The target is the ENTH domain of the putative clathrin assembly protein At1g14910 from Arabidopsis thaliana.

Target sequence: RVNSDYAELDVAIVKATNHVECPPKDRHLRKIFLATSAIRPRADVAYCIHALSRRLHKTRNWTVALKALLVIHRLLRDGDPTFREELLNFSQKGRIMQISNFKDDSSPVAWDCSGWVRTYALFLEERLECFRVLKYDI

Starting nanobody, numbered sequentially rather than by an antibody scheme: EVQLVESGGGLVQPGGSLTLSCAASGFTVKDRLNAWYRQAPGKKRELVAYISLANQISYMKSVKGRFTISRDNAKNSVYLQMNSLRAEDTAVYYCAAFNIDEFRQYWGQGTLVTVSS

This is the structural model for those sequences.
Amino acid sequence: RVNSDYAELDVAIVKATNHVECPPKDRHLRKIFLATSAIRPRADVAYCIHALSRRLHKTRNWTVALKALLVIHRLLRDGDPTFREELLNFSQKGRIMQISNFKDDSSPVAWDCSGWVRTYALFLEERLECFRVLKYDI
Amino acid sequence: EVQLVESGGGLVQPGGSLTLSCAASGFTVKDRLNAWYRQAPGKKRELVAYISLANQISYMKSVKGRFTISRDNAKNSVYLQMNSLRAEDTAVYYCAAFNIDEFRQYWGQGTLVTVSS
Repeated sequence: RVNSDYAELDVAIVKATNHVECPPKDRHLRKIFLATSAIRPRADVAYCIHALSRRLHKTRNWTVALKALLVIHRLLRDGDPTFREELLNFSQKGRIMQISNFKDDSSPVAWDCSGWVRTYALFLEERLECFRVLKYDI
Repeated sequence: EVQLVESGGGLVQPGGSLTLSCAASGFTVKDRLNAWYRQAPGKKRELVAYISLANQISYMKSVKGRFTISRDNAKNSVYLQMNSLRAEDTAVYYCAAFNIDEFRQYWGQGTLVTVSS
């Protein structure tokens, strides 16, 4: 069932990156981890990266953006090496977390949090570059 | 209880320097996004500078090259070194910290910086 595989992953991504101001819930993260594990086809891992990237770049809400970055961070830190490899392949075409123009102007707090989102994205891009350098040096 | 306490504000002549300090309690500054904001009379509060947990730093355009944000993890404090001060830098300066685990933003009470002859 082609649509059911991605439909469940799409729901998990939306729920992990919803508007609720708390960290992504572990049950949604687990579904994303399973969908991007080393036993999955690389196309499924690539789909997940695309879906997270779309979520990150389409949102105007700081909480959704920050949670999308957190999911990527958790997958880099705690996920299978295949996720890191696919994200590095994606980033060769440009910076996947390039959101230097991100703004949430819905409130003064959201405006301030927009700086946090942009900084966290830059932090993750630096971390990904560190992985790239170490891979080449080893 | 999370607290952020700013100090170091005052009256200074144009071209002068000030160092603002932000002492944190109830959390560890190294694990947070730390920022300085300012609010001039009749204007909205604006971001001045931030430093991330990975030591990524950013400045607003008008202060880049004049201000330096830094963090001292041993003293659990964040600093803003302000050089070449101008009248337009006059504002109340606020320290802020972001707790990503709780999705909360914390603010100090502010310290006044006045730049005038």

All structures and outcomes here are computed predictions, not measurements.

How does F103I fare against the target, compared with the starting nanobody?

Result: It is predicted to fare better, and becomes the parent sequence. In CDR3, phenylalanine spreads across target E21, C22, P23, W62, T63, L66, K67 and L70, while isoleucine keeps C22, W62, L66 and K67. A compact hydrophobic side chain may fit this patch more comfortably, despite touching less of it.

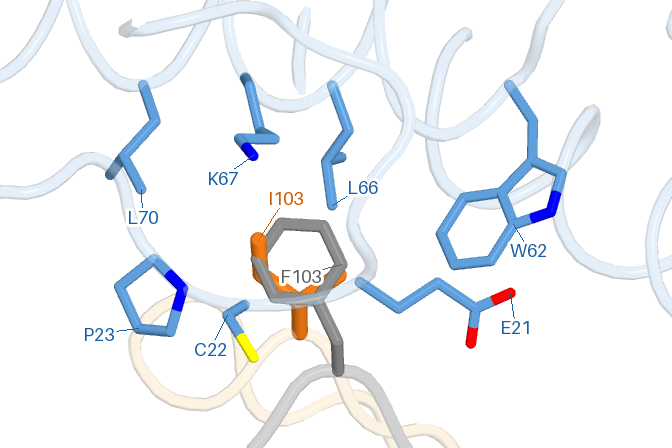
F103I beside target C22, W62, L66 and K67, with the old side chain gray, the new one orange and target residues blue. Dashes in these pictures mark polar contacts in a single prediction; the description keeps to bonds found in a majority of the models.

Would F98L bind better or worse than the parent sequence?

Result: Neither; predicted binding is about the same, and the change is not kept. Either side chain at this CDR3 position meets target L66 and W116. Binder L53 and A54 lose touch with target F123, at no evident net cost.

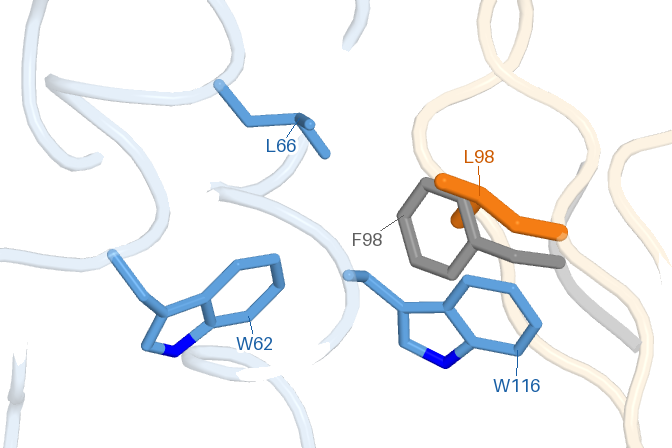
F98L with target W62, L66 and W116.

How would you rate Q105L as a change to binding?

Result: Very harmful, by prediction, so it is dropped. The CDR3 glutamine hydrogen-bonds to target W116, and with leucine the nanobody has no reliable placement. That bond may matter in the present binding arrangement.

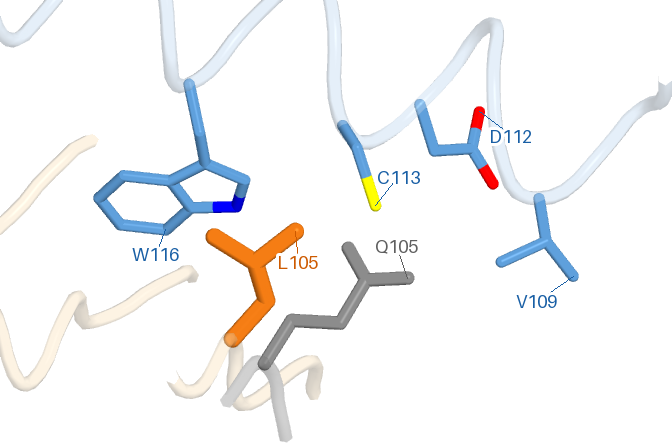
Q105L with target D112, C113 and W116.

How does Q56S/S58L compare with the parent sequence?

Result: It fares better in the prediction, and both CDR2 changes are kept. Binder position 56 gives up contact with target F123 and a hydrogen bond to E126, while position 58, previously without a steady partner, now rests against target L122. The leucine pairing may outweigh the loss, though neither change is tested alone.

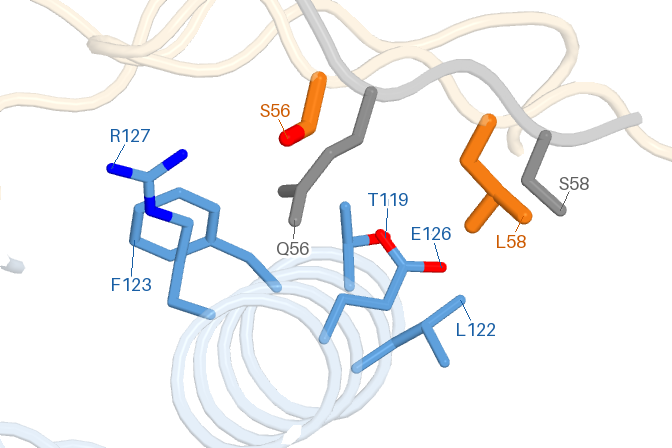
Q56S/S58L with target L122, F123 and E126.

Would A96M strengthen or weaken binding?

Result: Modelled binding is far worse, so alanine stays. It lies against target W116 at the base of CDR3, and methionine leaves no convincing complex. There is probably too little room for the longer side chain.

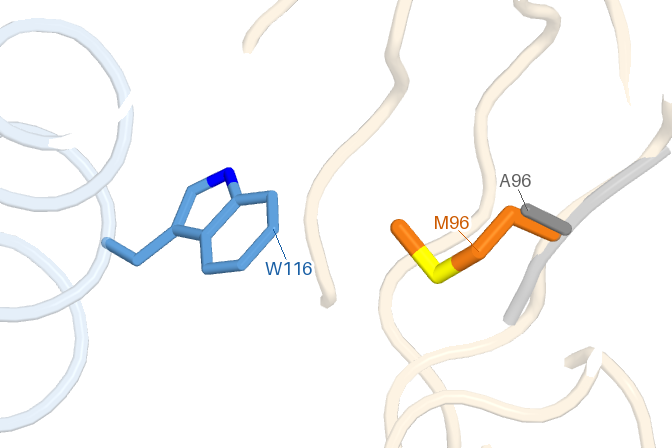
A96M beside target W116, with the old binder laid onto the new pose.

What is your verdict on L33R/F98Y?

Result: It is expected to be very harmful and is discarded. Binder L33 in CDR1 and F98 both touch target W116, and the variant cannot be placed reliably. A charge or a hydroxyl may be costly to bury here, but their effects cannot be separated.

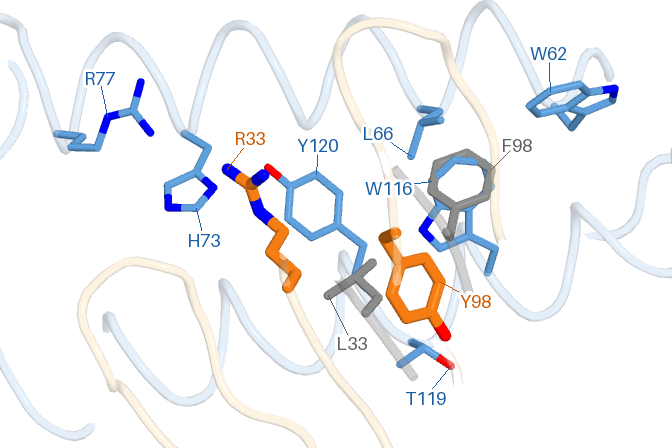
L33R/F98Y with target W62, L66, H73 and W116.

How does L33F/S56G fare?

Result: About equally, by computation, so the parent sequence stands. Binder F33 keeps target W116 and adds Y120 and F123, but binder S52 and A54 lose F123. Glycine, like serine, only grazes target E126. The gains and losses may cancel.

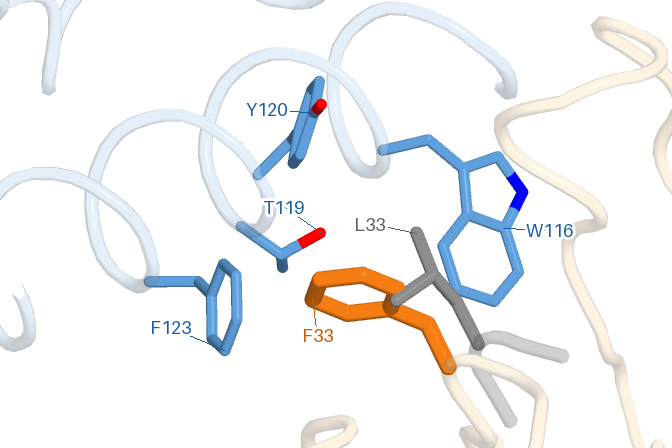
L33F with target W116, Y120 and F123.

Would R32L/S56G/F98L/Q105L bind better or worse?

Result: Far worse, in the prediction, and nothing is kept. Binder R32 and S56 make little contact to begin with, whereas F98 and Q105 both engage target W116. The design finds no dependable pose, echoing Q105L alone, although the other changes could contribute.

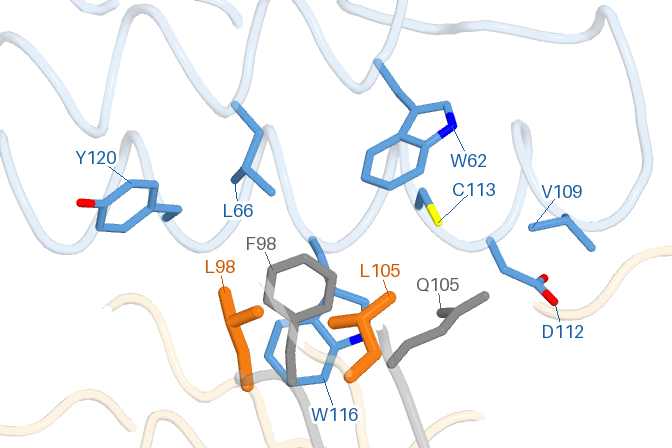
F98L/Q105L with target W62, L66, D112 and W116.

How would you rate F98L alone, now that the parent sequence carries Q56S/S58L?

Result: Probably harmful, as modelled, so phenylalanine remains. Leucine holds target L66 and W116 but misses W62, which the ring now reaches. Binder R45 also loses a backbone hydrogen bond to target W111, and gains such as a salt bridge from binder D101 to target R74 seem not to compensate.

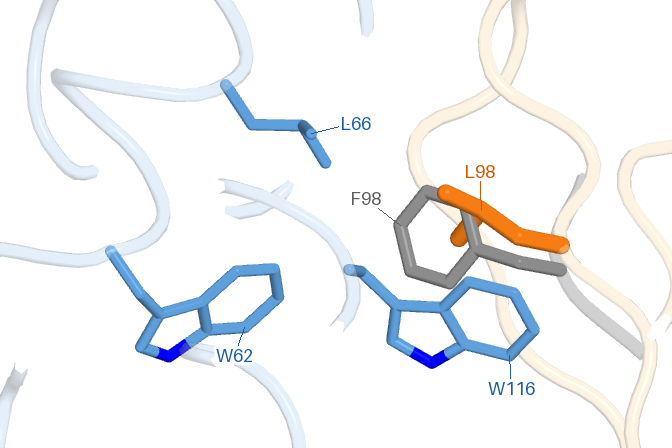
F98L with target W62, L66 and W116.

How does S56G/F98L measure up?

Result: It is predicted to fare about equally and is not adopted. Leucine again misses target W62, and glycine hardly reaches target E126. Binder I100 gains target L66, and binder D101 pairs with target R77. The contacts do not clearly explain the difference from F98L alone.

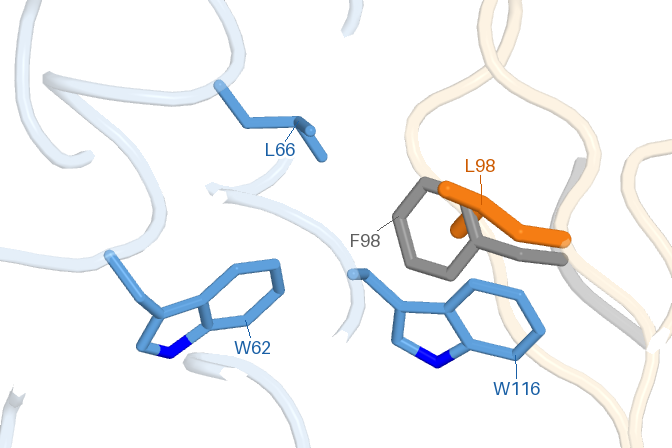
F98L with target W62, L66 and W116.

Would S52M bind more or less tightly?

Result: Neither; expected binding is about the same, and serine stays. Both side chains touch target F123 from CDR2. Binder Y50 gains a hydrogen bond to the backbone of target T119 while binder Y37 loses one to target D112, plausibly an even trade.

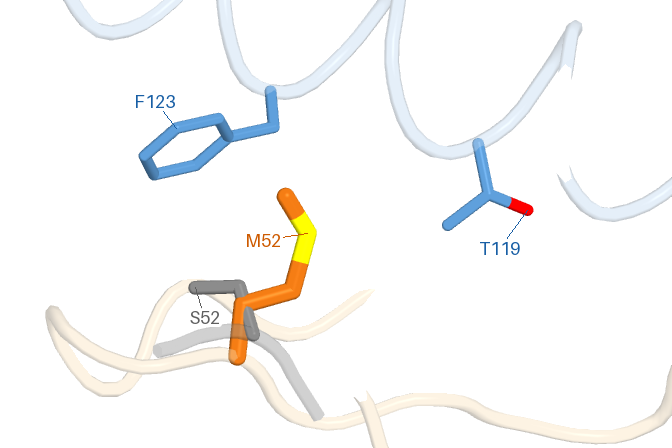
S52M with target T119 and F123.

How would you judge Q105P?

Result: Harmful, according to the prediction, and it is set aside. Proline touches target W116 but cannot reproduce glutamine's hydrogen bond. The nanobody shifts, binder Y37 moves its hydrogen bond from target D112 to G115, and binder R45 releases target W111. The cost may therefore extend beyond one bond.

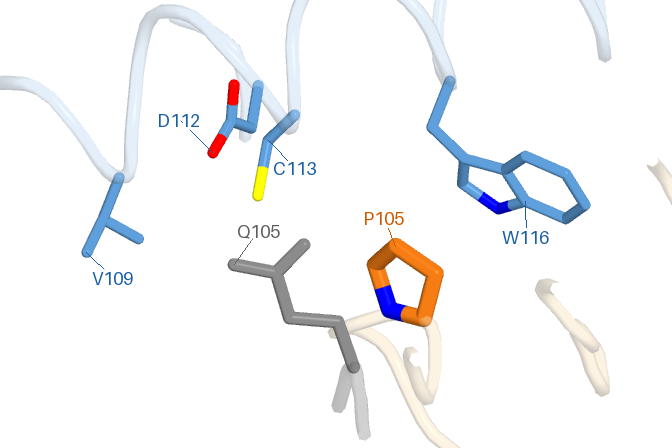
Q105P with target D112, C113 and W116.

How does L33Q/S52D/A54D/D101S fare against the parent sequence?

Result: Better, as computed, and all four changes carry forward. Binder Q33 replaces a nonpolar contact with a hydrogen bond to target W116. Binder position 54 trades target F123 for a salt bridge with R127, while D52 stays against target F123 and CDR3 position 101 still only brushes target P23.

The pose shifts too, bringing binder framework residues Y37 and L47 onto target T119. The new polar pairings are plausible contributors, but no single change can take the credit.

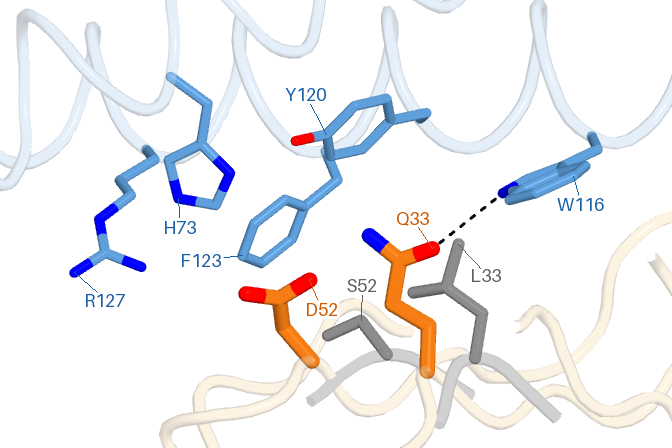
L33Q/S52D with target W116, Y120, F123 and R127.

Would Y50F bind better or worse?

Result: Predicted binding is better, and this becomes the parent sequence. Both rings lie against target T119 and F123 from CDR2. The only new contact puts binder K44 near target K103, a like-charge pairing that cannot explain the gain. Perhaps the ring is easier to bury without its hydroxyl.

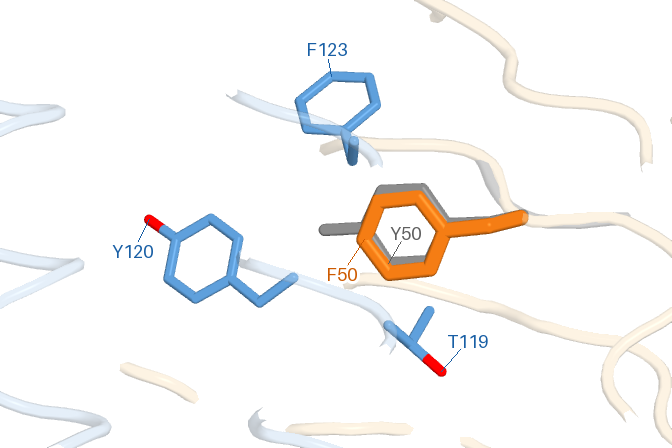
Y50F with target T119, Y120 and F123.

How would you rate Q33L/I57T/F98L/Q105P?

Result: It is predicted to be very harmful and is rejected. Binder L33 touches target W116 and Y120 but forfeits the hydrogen bond. Binder Q105 now lies along target D112, C113 and W116, of which proline retains only C113. Binder L98 keeps target W116 and adds L66, and binder position 57 loses a faint contact with target F123. Poorer engagement of the tryptophan is a reasonable suspect, though the changes are confounded.

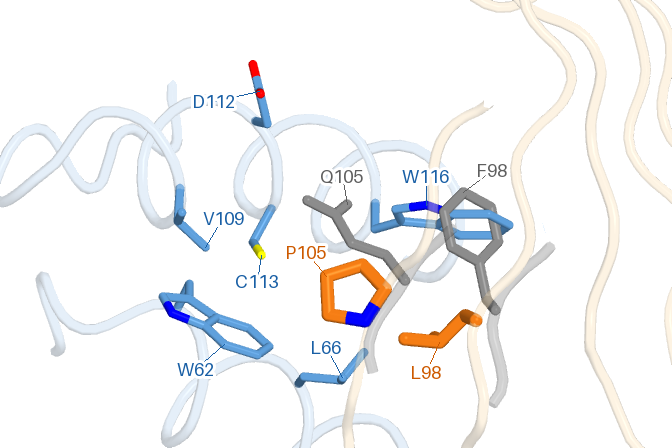
F98L/Q105P with target L66, D112, C113 and W116.

How does F98L fare in the current parent sequence?

Result: About equally, as modelled, and it is not retained. Either side chain contacts target W116. A new salt bridge from binder R104 to target E21 may offset losses such as that between binder M60 and target L122.

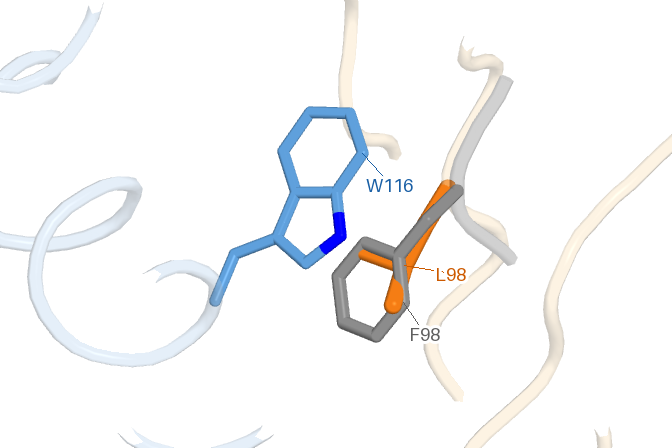
F98L with target W116.

Would Q105L bind better or worse than the current parent sequence?

Result: Slightly better, by prediction, and it is kept. Leucine covers target D112, C113 and W116 just as glutamine does, while binder A35 and Y37 gain contact with W116. Why was the same change so damaging earlier? Glutamine then made a hydrogen bond to target W116, a role binder Q33 now fills, so leucine probably has less to sacrifice.

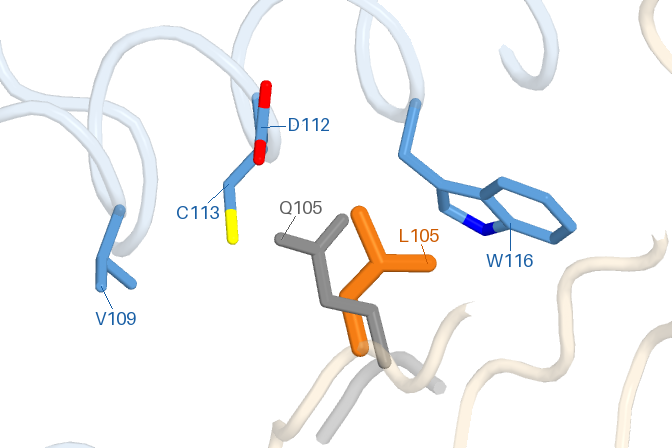
Q105L with target D112, C113 and W116.

The best design overall is L33Q/Y50F/S52D/A54D/Q56S/S58L/D101S/F103I/Q105L. It is predicted to bind far better than the starting nanobody, with a confidently modelled interface.

Final sequence: EVQLVESGGGLVQPGGSLTLSCAASGFTVKDRQNAWYRQAPGKKRELVAFIDLDNSILYMKSVKGRFTISRDNAKNSVYLQMNSLRAEDTAVYYCAAFNISEIRLYWGQGTLVTVSS

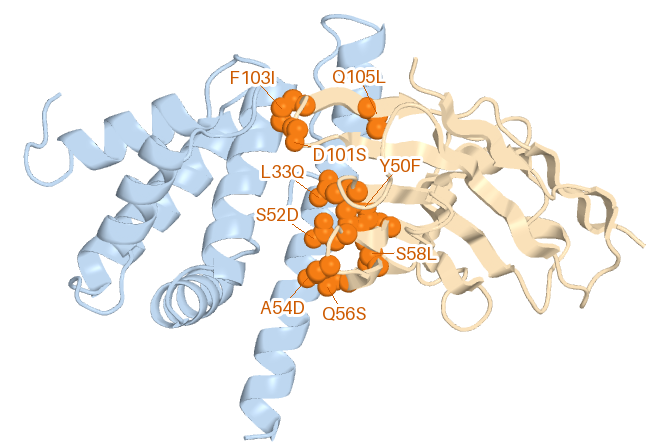
The final complex, with the target pale blue, the binder pale orange and side chains that differ from the start as orange spheres.

What, then, does this target want from a binder? The predictions favor a largely hydrophobic surround for target W116, supplied by binder A35, Y37, F50, F98 and L105, together with a hydrogen-bonding partner, here Q33. Along the helical face bearing target T119, L122 and F123, they favor phenylalanine over tyrosine at binder position 50, supported by binder L47, L58 and M60 and a hydrogen bond from Y37. At the patch around target C22, W62 and L66, they prefer isoleucine to phenylalanine at binder position 103. An acidic residue near target R127 may help, although that salt bridge is not among the final design's main contacts.

The predictions argue against methionine at binder position 96, proline at 105, and arginine at 33 combined with tyrosine at 98. Leucine at 98 is often tolerated but brings no gain. They also suggest caution in removing a hydrogen bond to target W116 before another residue supplies one.